The target is the ribosomal silencing factor RsfS from Bacillota: MEKILDLILEAVDNKHGKDTVHIALTDAFTDHFIITTGNSPAQTQAIADEVERVMGKENIYVEQREGYREGSWILLDFGNIILHVFLPEQRQYYSLEKLWQ

The starting binder is a nanobody: QVQLAESGGGLVQAGGSLRLSCAASGRTGSIVGLGWFRQAPGKERDFVAGINWLEAATYYADSVKGRFTITRDNYKNTLYLQMDSLKPEDTAVYYCKGLRGPPERGEDPDVWGQGTLVTVSS

Folding the sequences together gives this model.
């Protein structure tokens, strides 16, 4: 598990993801979030593509992919690890504002 | 698809306790936040308490701090709201709200339960 998380974080960094965090979850529906930010839909897609490529080398495949086409918030569900790739404004909105409305 | 179901509402005397449940089902892996809102008759729906997993944080409205606690069941995909020291002003329909993953083309990512009534008698 720790190796797999490190591979994802390296892939995100290779595609210049910003403000990247890993959150180990004990009270959620999955075990890990990795959250990062790209500055454009093309960059968010590139981050997601690189993570999928690296995970594929470990024979780990996405179970569900959401938001890829639009690129404003991409979710890659690997089961016990969820990757979130946001545009900055979308990250602020869904992290700080939307939940409480 | 994510579905939320609340339970545990009822009638209780002031000073009493209740525990509400919010059971999540469906594609729950995409849920990034889960919380409780309430709506008293003739009033707006207000935030009560919630967990934001994108920030790894739990929040409580000032009116309930110290009296209400969010807890979880690791085995049942269920979020609980433990309500202690209840007051008549806590009387409301309590709703569970979830924020599911990325919205498709203008779709609202909010998921709401049907609500459960809590009545606190004086």

The site spans a strand surface of the target (Phe33, Ile35, Trp73, Leu75, His84, Phe86), a loop carrying Asp27 and Phe29, and a helical stretch from Tyr94 to Trp100. Numbering is sequential along each chain, without an antibody scheme. All structures and binding outcomes here are computed, and none is measured.

The first variant carries p.Glu55Val and p.Ala56Phe in CDR2, where Glu55 touches target Ser95 and Leu96, and Ala56 touches Ile23. Bearing these replacements, the binder is predicted to bind with about unchanged strength. Phe56 adds target Leu25 while Val55 gives up Leu96, perhaps an even trade. The starting design stays.

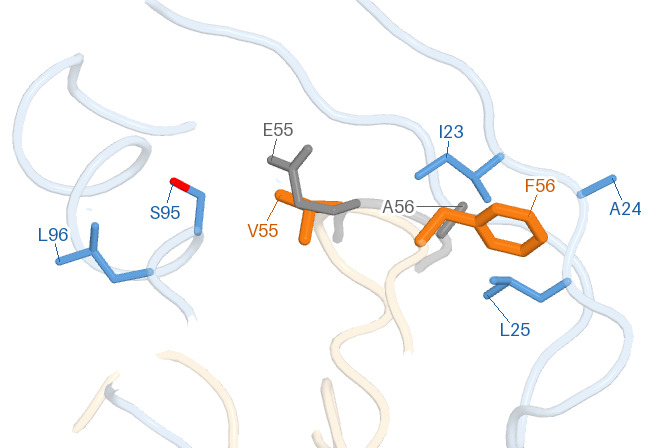
p.Glu55Val and p.Ala56Phe, with old side chains gray, new ones orange, and target residues including Ile23, Leu25 and Ser95 blue. Throughout, dashed lines are the polar contacts of just the one model drawn; the text goes by what most predictions agree on, which may be fewer bonds.

In CDR1, p.Gly29Ser and p.Ser30Gly change residues that graze the target, Gly29 at Asp77 and Ile82, and Ser30 at Leu75. After these replacements, the binder shows a predicted gain in affinity. Ser29 hydrogen-bonds to target Asp77, a natural partner for a hydroxyl, and Gly30 may help the loop accommodate it. Both are carried forward.

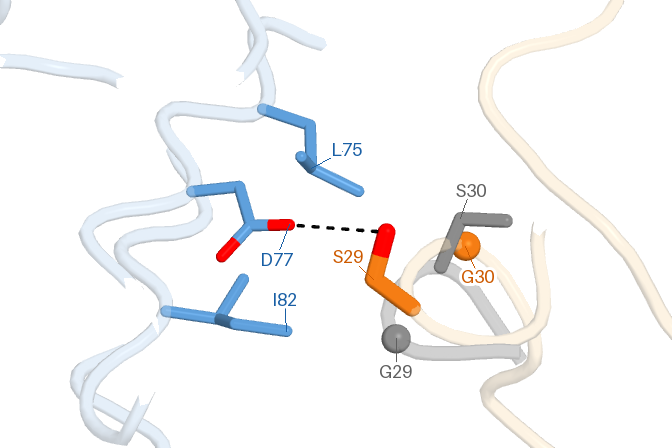
p.Gly29Ser and p.Ser30Gly near target Leu75, Asp77 and Ile82.

Next come p.Tyr59His and p.Pro109Phe. Tyr59 in CDR2 rests on target Trp100, and Pro109 in CDR3 on Tyr94 and Lys98. This variant is modelled to bind less tightly than the best design so far. His59 keeps Trp100, and Phe109 exchanges Lys98 for Trp73, but binder Leu99 loses target Tyr94. The bulky ring may disturb CDR3 packing.

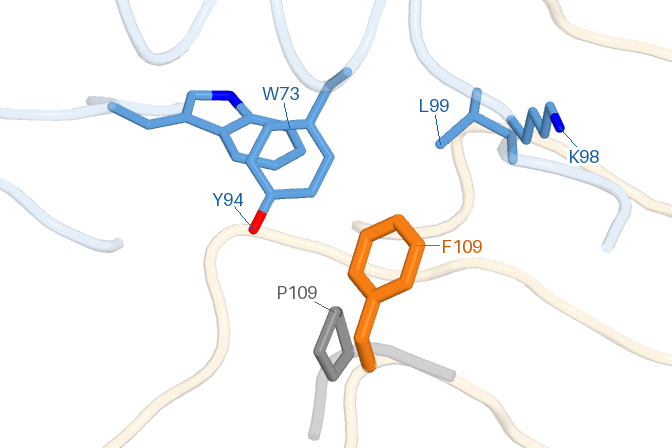
p.Pro109Phe with target Trp73, Tyr94 and Lys98.

With p.Leu54Val and p.Gly101Ser, CDR2 changes a leucine nestled among target Phe33, Ile35, His84, Phe86 and Tyr94, and CDR3 a glycine skimming Glu66, Trp73 and Leu75. The binder is predicted to bind far less strongly, and no reliable pose emerges. Valine may be too short for that largely hydrophobic pocket, or the loop may need glycine's flexibility.

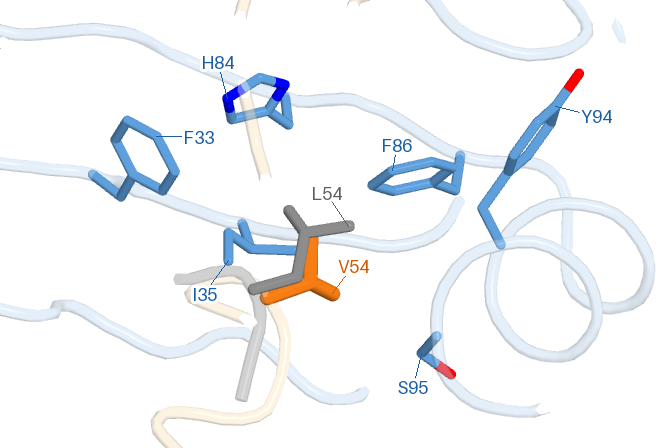
p.Leu54Val among target Phe33, Ile35, His84, Phe86 and Tyr94.

The pair p.Trp53Tyr and p.Gly101Phe alters that same glycine and a CDR2 tryptophan that covers target Leu25, Asp27, Ala28, Phe29 and Phe33 while hydrogen-bonding to Asp27. A large loss in affinity is predicted. Tyr53 retains only Phe33, suggesting that the smaller ring cannot span the patch. Phe101 gains packing, but its neighbour Pro102 loses target Glu66 and Gly67.

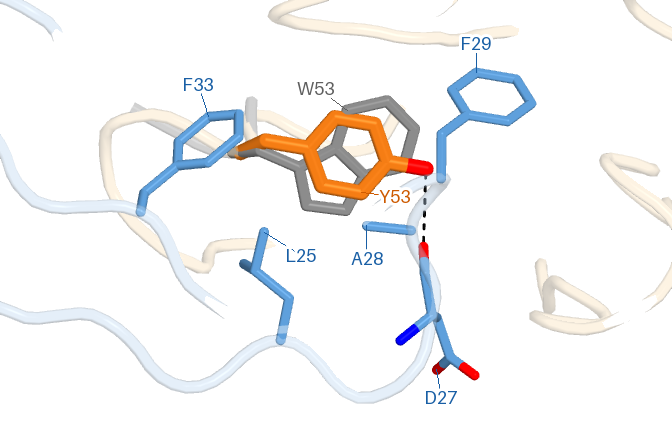
p.Trp53Tyr beside target Leu25, Asp27, Phe29 and Phe33.

Another variant combines p.Leu54Pro, in the pocket, with p.Leu99Ser, at a CDR3 leucine lying against target Tyr94 and Lys98. It is expected to bind far less tightly than the best design so far. The pose shifts, Pro54 reaches only target Ile23 and Ile35, and Ser99 hardly makes contact. Stripping hydrophobic surface from both loops probably unseats the binder.

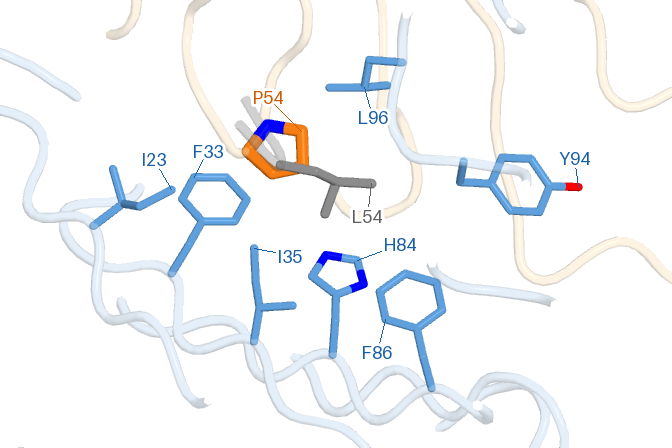
p.Leu54Pro with target Ile23, Phe33, Ile35 and Phe86.

The replacements p.Val32Thr and p.Leu99His revisit that CDR3 leucine and change a CDR1 valine touching target Phe33 and Trp73. Bearing them, the binder is predicted to bind less strongly. Thr32 loses Phe33, while His99 keeps the leucine's partners and adds Trp73. More polar side chains may suit this aromatic surface poorly, even where they fit.

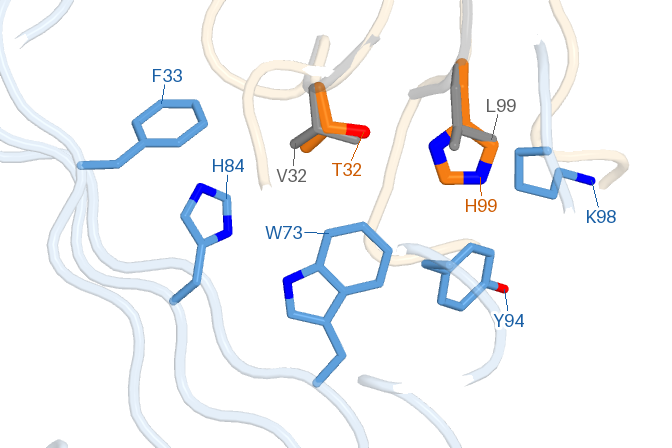
p.Val32Thr and p.Leu99His near target Phe33, Trp73, Tyr94 and Lys98.

Now p.Trp53Tyr, at the tryptophan covering the target's Asp27 loop, is joined by p.Pro102Val. In CDR3, Pro102 lies across target Glu66, Gly67, Trp73 and Leu75. The computed affinity falls far below that of the best design so far. Tyr53 keeps a hydrogen bond to the Asp27 backbone but loses Leu25 and Phe29, and Val102 holds only Trp73. Either loss of coverage could be responsible.

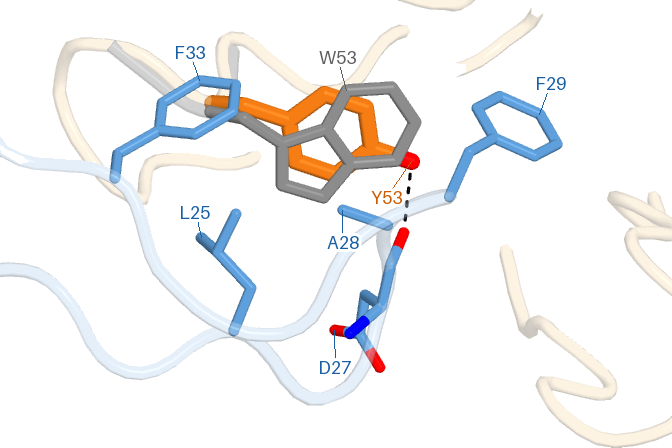
p.Trp53Tyr against target Asp27, Ala28, Phe29 and Phe33.

In p.Gly101Leu with p.Pro102Tyr, both CDR3 residues over target Glu66, Trp73 and Leu75 change together. This variant is predicted to bind far less tightly. Leu101 meets Trp73 and Tyr94, Tyr102 keeps only Glu66, and the pose moves, pulling binder Ala24 and Ile31 off target Phe29. Glycine followed by proline favors particular backbone shapes, which the larger residues may not reproduce.

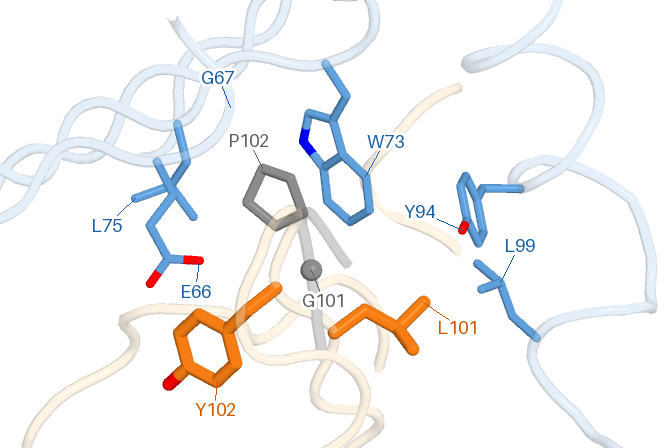
p.Gly101Leu and p.Pro102Tyr near target Glu66, Trp73, Leu75 and Tyr94.

The next replacements are p.Gly33Ile and p.Leu99Val. Gly33 in CDR1 has no consistent contact, and binder Leu99 touches target Tyr94 and Lys98. With both, the binder is predicted to bind more strongly. Ile33 settles against target Lys98 and Leu99, and Val99 preserves the leucine's contacts. Binder Phe47 and Tyr59 now reach target Leu99 too, suggesting a better-filled hydrophobic cluster. Both are carried forward.

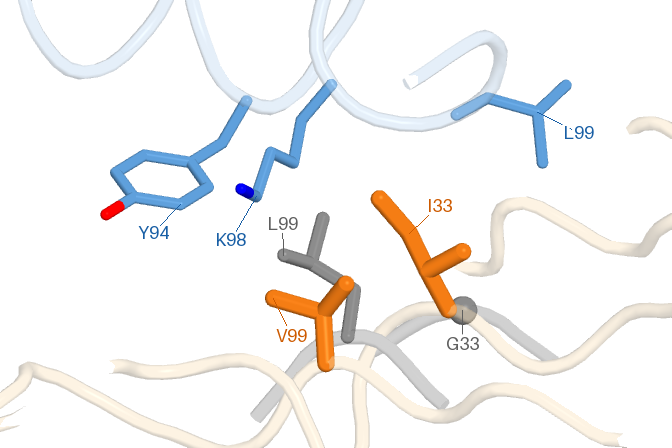
p.Gly33Ile and p.Leu99Val with target Tyr94, Lys98 and Leu99.

Two CDR3 arginines change in p.Arg100Gly and p.Arg105Pro. Arg100 has no regular partner, and Arg105 only brushes target Glu70. After these replacements, the model gives a gain in affinity over the best design so far. Gly100 remains out of contact, Pro105 lies against Glu70, and Val99 picks up target Trp73. The benefit may come from loop shape or reduced positive charge. Both are kept.

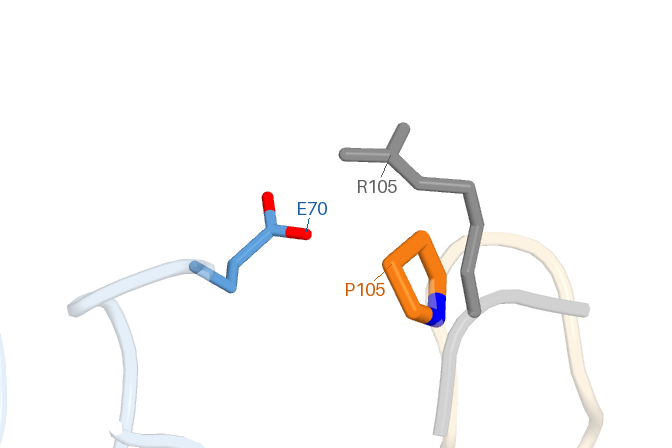
p.Arg105Pro beside target Glu70.

With p.Gly101Ile and p.Pro102Phe, the changes again fall on the glycine and proline over target Trp73 and Leu75. This variant is expected to bind far less tightly, and it finds no dependable pose. There are no new contacts to interpret, though crowding or a distorted turn is plausible.

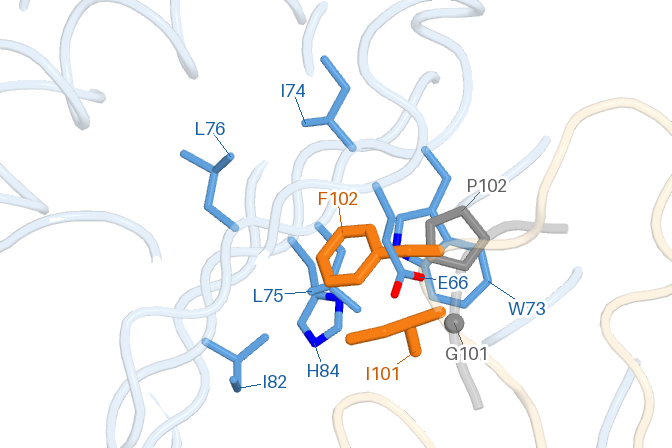
p.Gly101Ile and p.Pro102Phe, laid onto the earlier design's pose, near target Glu66, Trp73 and Leu75.

The same two residues, facing target Glu66, Trp73 and Leu75, turn polar in p.Gly101Arg and p.Pro102Thr. So changed, the binder is predicted to bind far less strongly. Arg101 contacts all of these and hydrogen-bonds to the Trp73 backbone, but Thr102 scarcely reaches Glu66, and binder Ala24 and Thr28 leave target Phe29. New contacts at 101 apparently cannot compensate for disturbing the original fit.

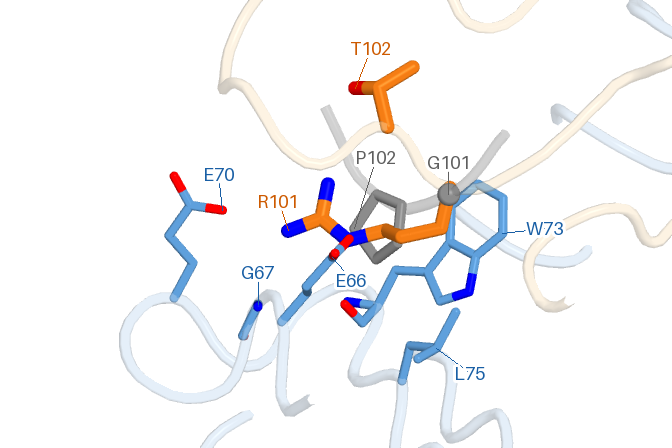
p.Gly101Arg and p.Pro102Thr with target Glu66, Gly67, Trp73 and Leu75.

Then come p.Ile33Val and p.Ile51Leu. Ile33 sits on target Lys98 and Leu99, and Ile51 in CDR2 just grazes that leucine. These replacements bring a predicted loss in affinity. Val33 no longer reaches Lys98, and Leu51 stays peripheral. The shorter side chain at 33 may underfill the space against the helix.

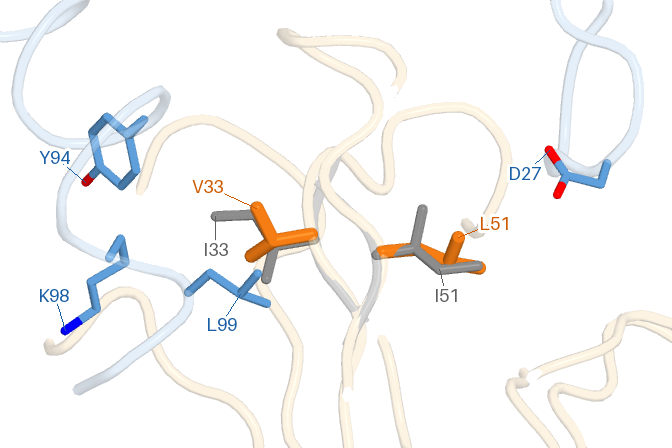
p.Ile33Val and p.Ile51Leu near target Asp27, Lys98 and Leu99.

The pair p.Leu54Met and p.Pro102Leu alters the leucine in the target's Phe33 and Phe86 pocket and the proline on Trp73 and Leu75. This variant is modelled to bind far less tightly than the best design so far, with no trustworthy pose. Both new residues are hydrophobic, so shape probably matters at one or both positions.

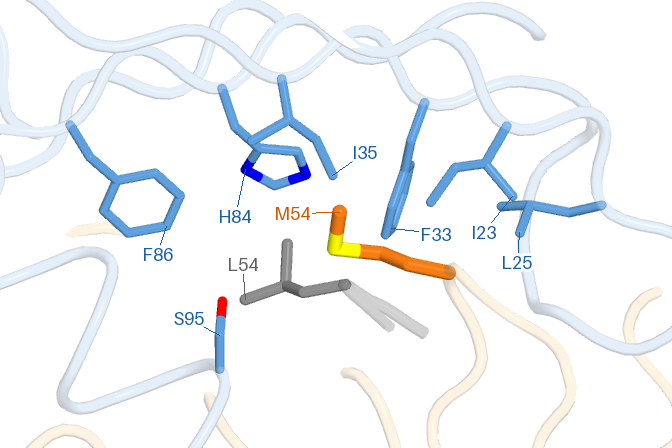
p.Leu54Met, laid onto the earlier design's pose, among target Phe33, Ile35, His84 and Phe86.

In p.Trp53Tyr with p.Val99Trp, the changes affect the tryptophan on the target's Asp27 loop and the valine touching Trp73, Tyr94 and Lys98. Bearing these, the binder is predicted to bind far less strongly. Tyr53 again misses target Phe29, and both Trp99 and binder Pro103 lack contact with Trp73. Reduced coverage at 53 and crowding in CDR3 could each contribute.

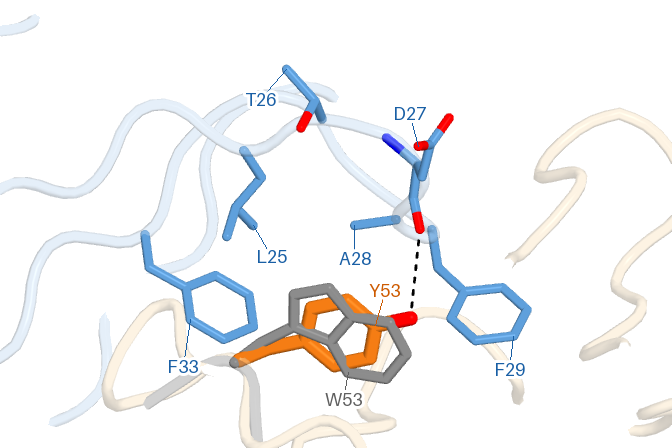
p.Trp53Tyr with target Leu25, Asp27, Ala28, Phe29 and Phe33.

The best design overall carries p.Gly29Ser, p.Ser30Gly, p.Gly33Ile, p.Leu99Val, p.Arg100Gly and p.Arg105Pro. Its interface is confidently modelled, and its predicted binding is far stronger than that of the starting design.

Its sequence is: QVQLAESGGGLVQAGGSLRLSCAASGRTSGIVILGWFRQAPGKERDFVAGINWLEAATYYADSVKGRFTITRDNYKNTLYLQMDSLKPEDTAVYYCKGVGGPPEPGEDPDVWGQGTLVTVSS

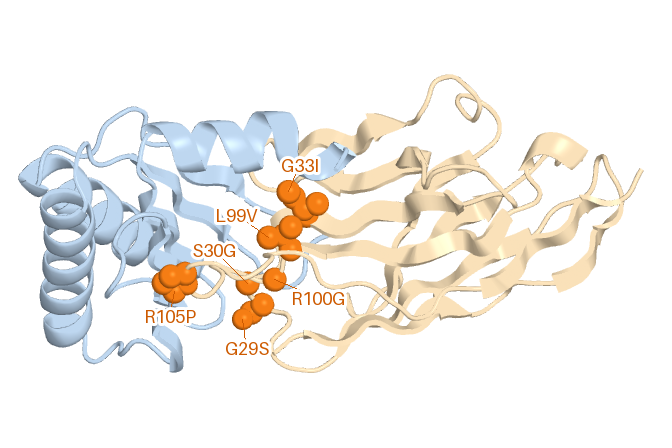
The final complex, with the target pale blue, the binder pale orange, and side chains that differ from the start as orange spheres.

Because the replacements came in pairs, the preferences at single positions remain inferences. The predictions favor a broad aromatic, Trp53, across the target's Asp27 loop, Leu54 in the pocket beside Phe33 and Phe86, and Gly101 followed by Pro102 over Trp73 and Leu75. Every variant altering any of these fares far worse in the models.

Around that core, the predictions favor branched hydrophobic residues, with Val32 against target Phe33 and Trp73, and Ile33 and Val99 against the helix. They also favor a small hydrogen-bond donor at 29 for target Asp77, and Gly100 and Pro105 in place of arginines. Binder Phe37, Phe47 and Tyr59 cover target Trp100, and Asp110 forms a salt bridge with Lys98, although of these only Tyr59 was varied. The models argue against polar residues at 32 and 99, bulky rings at 99 and 109, and any extra contact gained at the expense of the CDR3 turn or the packing around target Phe29.